# Designing a nanobody against a CHAT domain-containing protein

The target is a CHAT domain-containing protein from Hyellaceae.

Target sequence: MATSRVDLLNPNPHTAYFSTIILEDRTAVIVNFPGGKTKIVWHKNKGKAAVTQEINQFRRGLENFYTQFDLALGQNLYRWLIQPFAKDLQQEQITTLVFIQDGLLRSIPMAALHDGKQFLIQKYAIALPLV

Starting nanobody, numbered sequentially along the chain: QVQLVESGGGLVQAGGSLRLSCAASGSFSSILAMGWYRQAPGKQREVVATSFVNGPPTYADSVKGRFTISRDNDKNTVDLQMNNLKPEDTADYYCRALVSRSSRDLYDYWGQGTQVTVSS

Predicted starting complex, target first:
Amino acid sequence: MATSRVDLLNPNPHTAYFSTIILEDRTAVIVNFPGGKTKIVWHKNKGKAAVTQEINQFRRGLENFYTQFDLALGQNLYRWLIQPFAKDLQQEQITTLVFIQDGLLRSIPMAALHDGKQFLIQKYAIALPLV
Amino acid sequence: QVQLVESGGGLVQAGGSLRLSCAASGSFSSILAMGWYRQAPGKQREVVATSFVNGPPTYADSVKGRFTISRDNDKNTVDLQMNNLKPEDTADYYCRALVSRSSRDLYDYWGQGTQVTVSS
């Protein structure tokens, strides 16, 4: 069951709600926009193992102080998590991203994702409520 | 323009506890990670614990279960609770903040360090 909650009925006019379904061989990214509009994108090459590895590389990159941080690490995550929805976010005048996280996505430092021009925290308020 | 000030270091007996605190001040808008690093005499600086803007912290294997990092976003502080201290924990401890100041660059800010000495 991908979604089942009343909180998917989005009353906030400038907030988008992100959630995921992470399977062994693929991941769905699900976004709820104001007025109850929902968009789902599947990523067949983003199974649990691949996502875990990508998250770990990203977090280790932020810890590393010996070399300059590789922006590509945050850009790769942005490309599949956020970029498929970037046009919708702009059209809906979204200013706040809420990540309804379970499992692996709770570990992603979302503020450090990068769209190629700037960091995600420079564009949006970011919230990660606890379950 | 970010300044980090560490406090809480000192001399402690093996098995004891210390709490380090790092207060961040100045003009900052996007701290992506804060952490504690240490350098013992004659050794390279190593990561001790990292607090990310979200998600669980990470710890060096040598301190896991003994040290706890915590972050207070209201006070802009990051603390390191160090329990069951061992002589091998003796080092200068440094606070680090990784900050986004521009659209493309991340900057490291470091405190001046605080000395922790664990006597046997």

Every structure and binding outcome here comes from computation rather than experiment.

## Round 1: F52Y

The binder's F52, in CDR2, rests against target residues R59, L62, E63 and P109. Is F52Y predicted to weaken or strengthen the association?

Result: It weakens it greatly. No reliable pose emerges, and the starting design remains the parent, the design each round builds on. The added hydroxyl may not fit this enclosed spot.

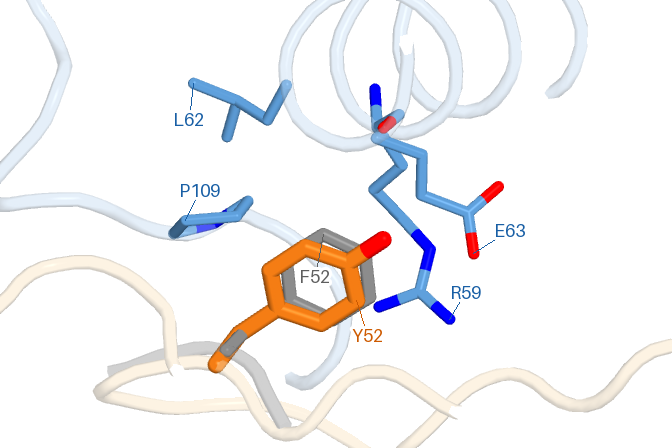
F52Y overlaid on the parent's pose near R59, L62, E63 and P109, with the old side chain gray, the new one orange and target residues blue. The close-ups each come from a single predicted structure, whose polar contacts are dashed; the text counts only contacts that most of the models share.

## Round 2: F52Q

F52Q replaces the same ring with a polar amide. If built, would this variant be expected to outbind the parent?

Result: Probably not; it would fall far short. Its placement is uncertain. Glutamine likely covers the target's nonpolar L62 and P109 poorly.

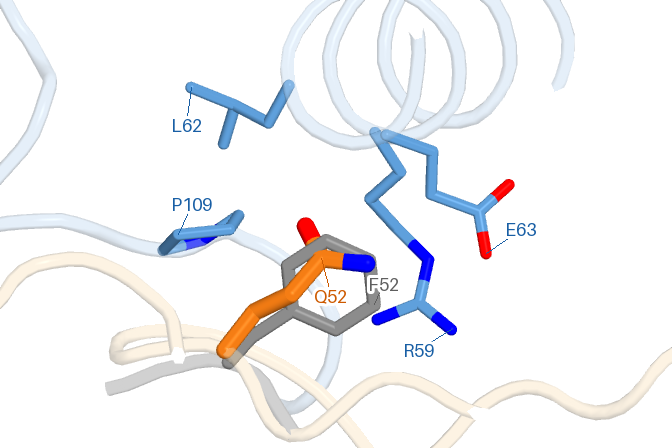
F52Q overlaid on the parent's pose near target R59, L62, E63 and P109.

## Round 3: T58I

The binder's T58, in CDR2, hydrogen-bonds to target E63. Is the T58I variant predicted to bind less well than the parent?

Result: Yes, much less well, with no dependable binding mode. Isoleucine's side chain cannot donate a hydrogen bond, which probably leaves the carboxylate short of a partner.

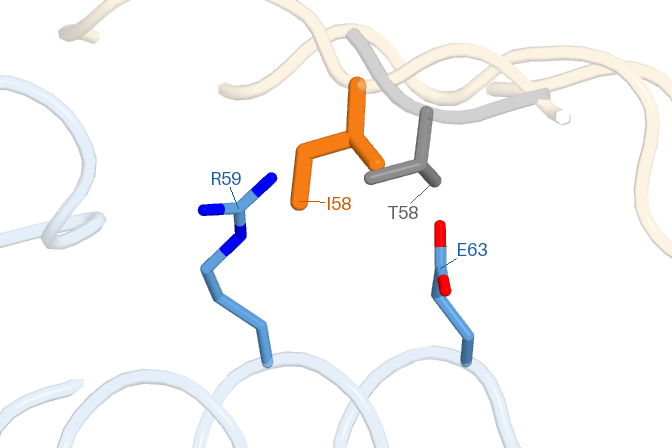
T58I beside target R59 and E63.

## Round 4: P56W, S100H, S103Q

The binder's P56 touches target S107 and bonds through its backbone to R59. In CDR3, S100 touches target F119, while S103 meets Q118 and makes a backbone hydrogen bond to H114. Do P56W, S100H and S103Q together weaken or strengthen predicted binding?

Result: They weaken it sharply, leaving the pose unresolved. All three add bulk, so crowding is plausible, but no single mutation can be blamed.

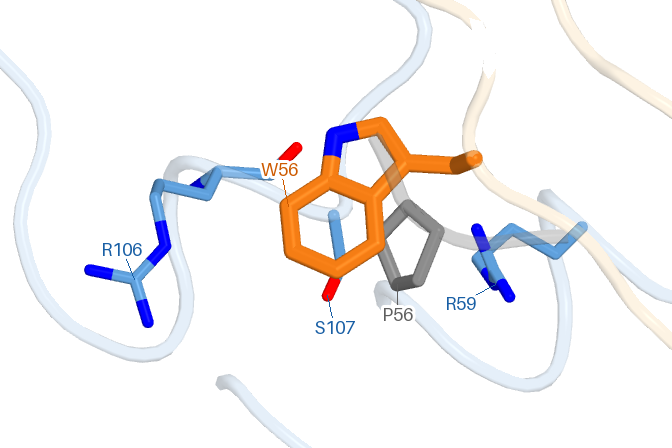
P56W overlaid on the parent's pose near target R59, R106 and S107.

## Round 5: V53L, T58S, R104W

The binder's V53 lies against target P109 and A111, T58 bonds to E63, and R104 only grazes L71, H114, K117 and F119. Would a variant with V53L, T58S and R104W be expected to beat the parent?

Result: Probably not; it would trail badly. It finds no convincing position on the target. Serine keeps a hydroxyl, and the parent's contacts do not reveal which change does the harm.

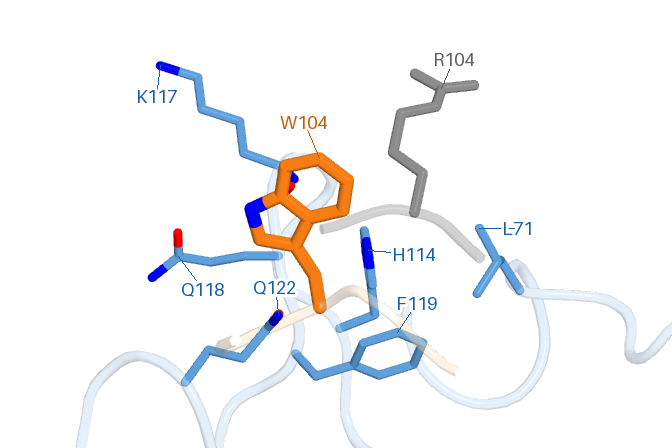
R104W overlaid on the parent's pose near target L71, H114, K117 and F119.

## Round 6: P56R, S102T, L106Y

The binder's P56 sits by target R59 and S107, S102 makes a backbone hydrogen bond to Q122, and L106 leans on F69 and F119. With P56R, S102T and L106Y, is the modelled binding poorer than the parent's?

Result: Yes, far poorer, and no trustworthy complex forms. A new positive charge near target R59 and R106 could be repelled, though the other mutations may contribute.

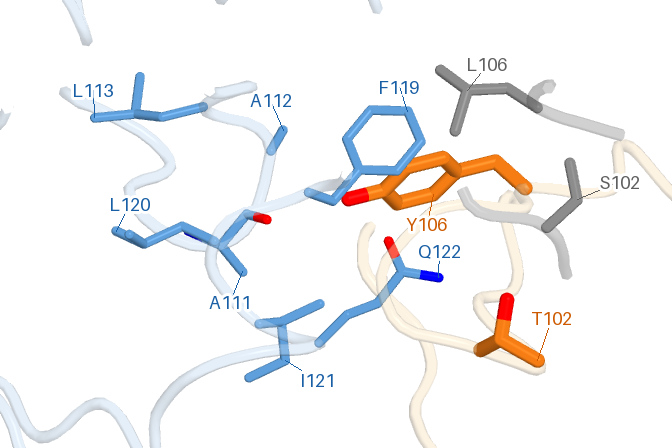
L106Y and S102T overlaid on the parent's pose near target F119, I121 and Q122.

## Round 7: F52M

F52M puts a flexible, nonpolar chain where the binder's ring meets target L62 and P109. Does it loosen or tighten the predicted association?

Result: It loosens it considerably, and the pose is doubtful. Hydrophobicity alone seems insufficient; the ring's flat, rigid shape may matter.

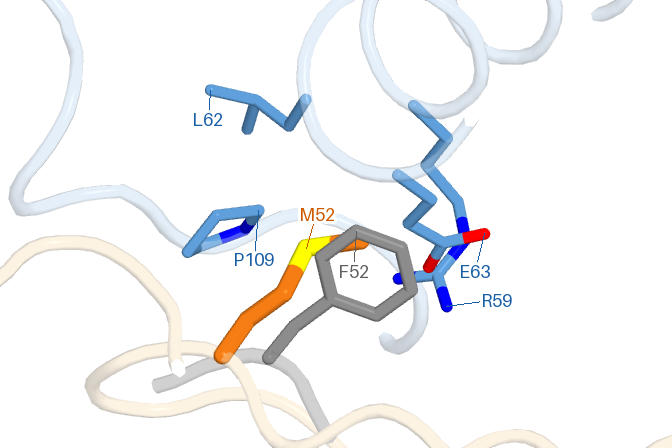
F52M among target R59, L62, E63 and P109.

## Round 8: R96S

The binder's R96, in CDR3, hydrogen-bonds to the backbone of target L62, E63 and N64. Would R96S be expected to improve on the parent?

Result: Probably not; it would be far behind, with no well-defined placement. Arginine can reach several backbone carbonyls at once, and serine is likely too short to substitute.

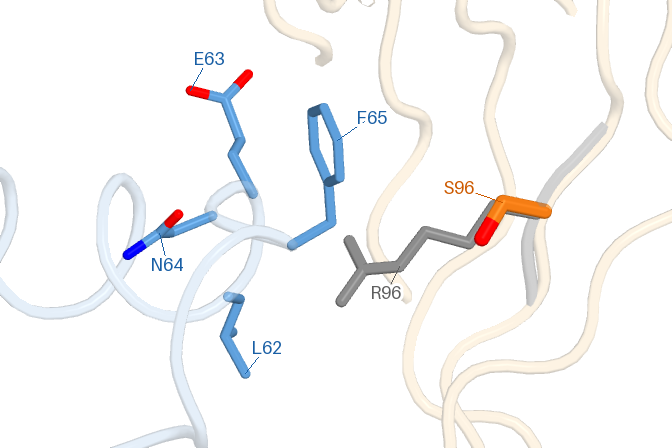
R96S overlaid on the parent's pose near target L62, E63, N64 and F65.

## Round 9: L32N, R96L, S103T

The binder's L32, in CDR1, contacts target A111 and A112. R96 holds the target backbone from L62 to N64, and S103 meets H114 and Q118. Do L32N, R96L and S103T give weaker predicted binding than the parent?

Result: Yes, much weaker, without a credible pose. Losing arginine's hydrogen bonds could suffice, as round 8 suggests, although a polar residue against two alanines may also cost something.

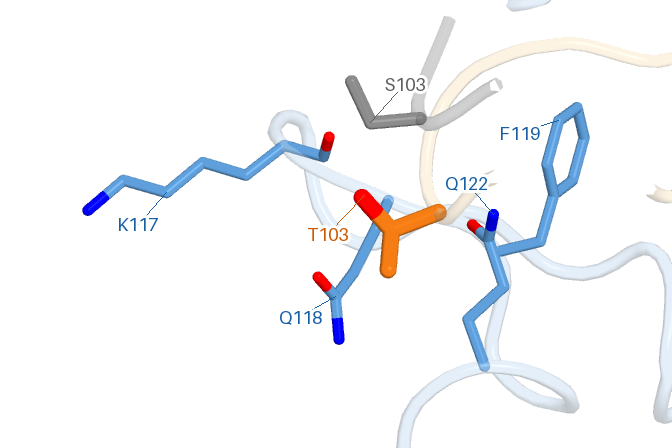
S103T overlaid on the parent's pose near target K117, Q118, F119 and Q122.

## Round 10: G55V, L98Y, S100E

The binder's G55 shares a backbone-to-backbone hydrogen bond with target R106, L98 touches L62, and S100 touches F119. Are G55V, L98Y and S100E predicted to weaken or strengthen binding?

Result: They weaken it severely, and the docking becomes uncertain. Valine may distort the CDR2 turn, tyrosine may crowd, or glutamate may suit a nonpolar patch poorly; this round cannot separate them.

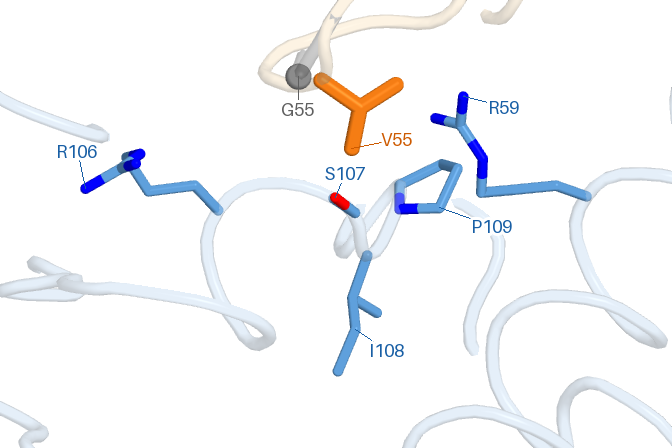
G55V overlaid on the parent's pose near target R59, R106, S107 and P109.

## Round 11: F52L

F52L offers a branched hydrocarbon to the ring's target neighbours, R59, L62, E63 and P109. Would it be expected to outdo the parent?

Result: Probably not; it would fall short, though by less than the other replacements here. Its pose is also unreliable. Leucine perhaps mimics some of phenylalanine's bulk without filling the same space.

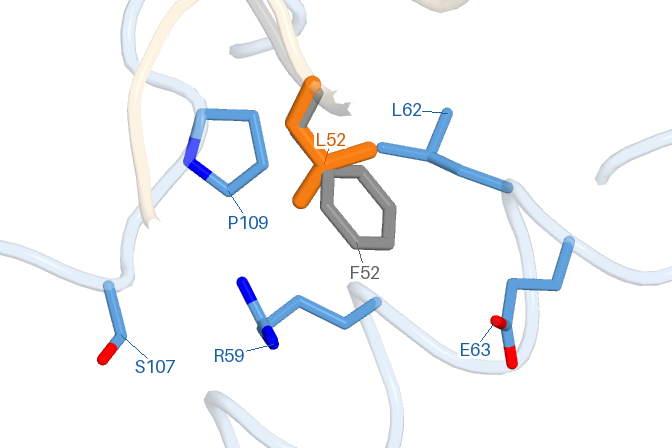
F52L overlaid on the parent's pose near target R59, L62, E63 and P109.

## Round 12: L32I

L32I moves the branch point of the binder side chain that touches target A111 and A112. Is the variant predicted to bind less well than the parent?

Result: No, it binds better and becomes the new parent. I32 keeps both alanine contacts and also reaches target L62, while binder D105 gains a hydrogen bond to target Q68. The new shape probably fits this nonpolar surface more fully.

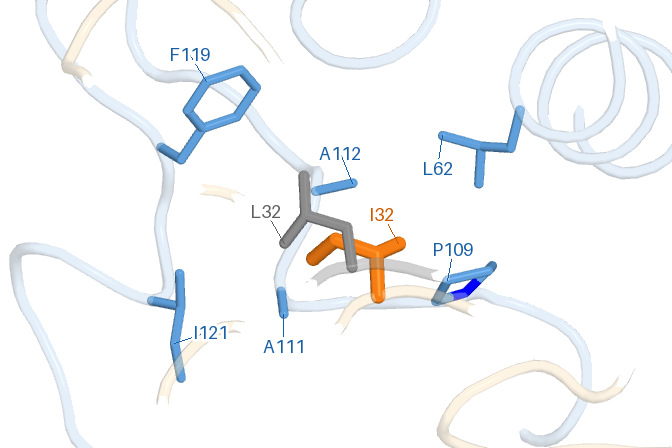
L32I beside target L62, P109, A111 and A112.

## Round 13: P56I

In the new parent, the binder's P56 makes a backbone hydrogen bond to target R59. Does adding P56I weaken or strengthen the computed association?

Result: It weakens it markedly, and no firm pose remains. Isoleucine could in principle make the same bond, so proline may matter for shaping the loop.

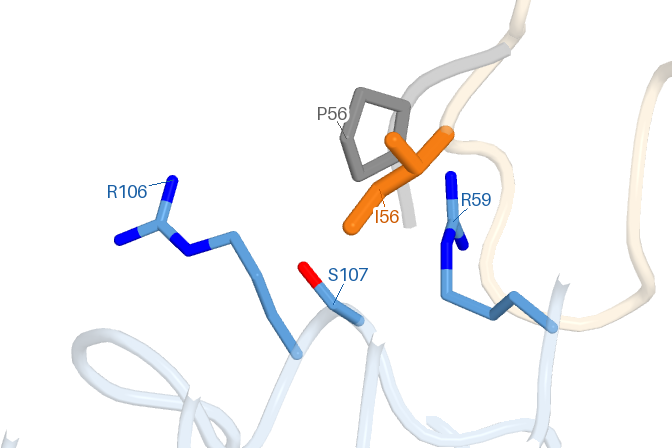
P56I overlaid on the parent's pose near target R59, R106 and S107.

## Round 14: S103Y

The binder's S103 touches target Q118 and bonds through its backbone to H114. Would adding S103Y be expected to beat the parent?

Result: Probably not; it would lose by a wide margin, with its placement in doubt. A large ring may keep the CDR3 backbone from approaching the target.

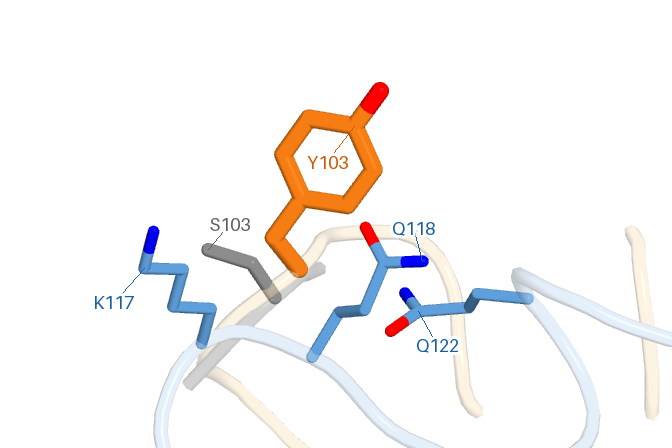
S103Y near target K117, Q118 and Q122.

## Round 15: T58N, S100I, S103P

In the parent, T58 bonds to target E63, S100 only brushes F119, I121 and Q122, and S103 meets H114 and Q118. With T58N, S100I and S103P, is predicted binding weaker than the parent's?

Result: No, it is far stronger, and all three mutations are kept. N58 hydrogen-bonds to both target R59 and E63, and I100 settles against F119, I121 and Q122. P103 preserves serine's contacts, while I32 loses its contact with A111. An amide that both donates and accepts, fuller nonpolar packing and a stiffer loop could each help, but none is tested alone.

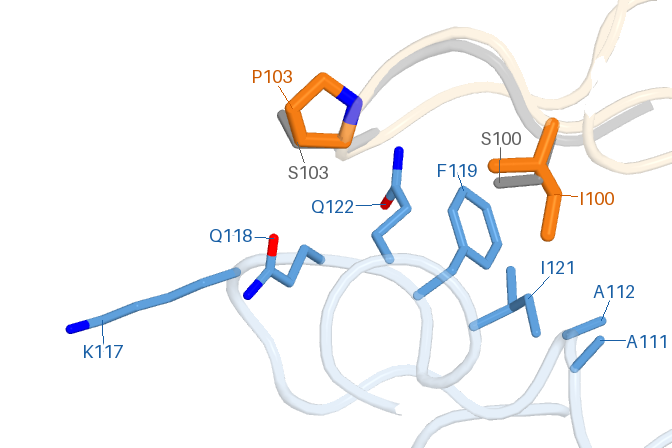
S103P and S100I near target Q118, F119, I121 and Q122.

## What this target wants from a binder

The best design carries L32I, T58N, S100I and S103P. It is predicted to bind far better than the start, with a confidently modelled interface.

Final sequence: QVQLVESGGGLVQAGGSLRLSCAASGSFSSIIAMGWYRQAPGKQREVVATSFVNGPPNYADSVKGRFTISRDNDKNTVDLQMNNLKPEDTADYYCRALVIRSPRDLYDYWGQGTQVTVSS

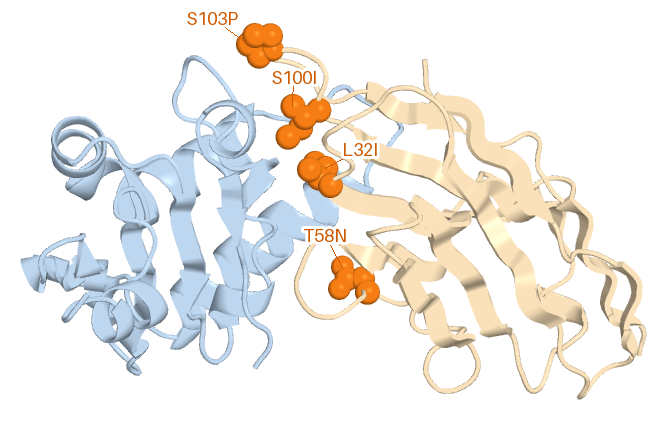
The final complex, with the target pale blue, the binder pale orange and the mutated side chains as orange spheres.

The predictions favor two anchors in the binder: phenylalanine at 52, against target R59, L62, E63 and P109, and arginine at 96, bonding to the target backbone from L62 to N64. Position 58 appears to need a hydrogen-bonding side chain for target E63, with asparagine also reaching R59.

They favor isoleucine at 32 and, as part of a combination, isoleucine at 100 against target F119 and I121 and a compact proline at 103. Proline at 56 is best retained. The binder's framework also contributes in the model, with Y37, R45 and W110 surrounding target F65, though these positions are never varied.

The predictions disfavor replacing F52, even with tyrosine, shortening R96, putting isoleucine at 56 or 58, and placing a bulky ring at 103.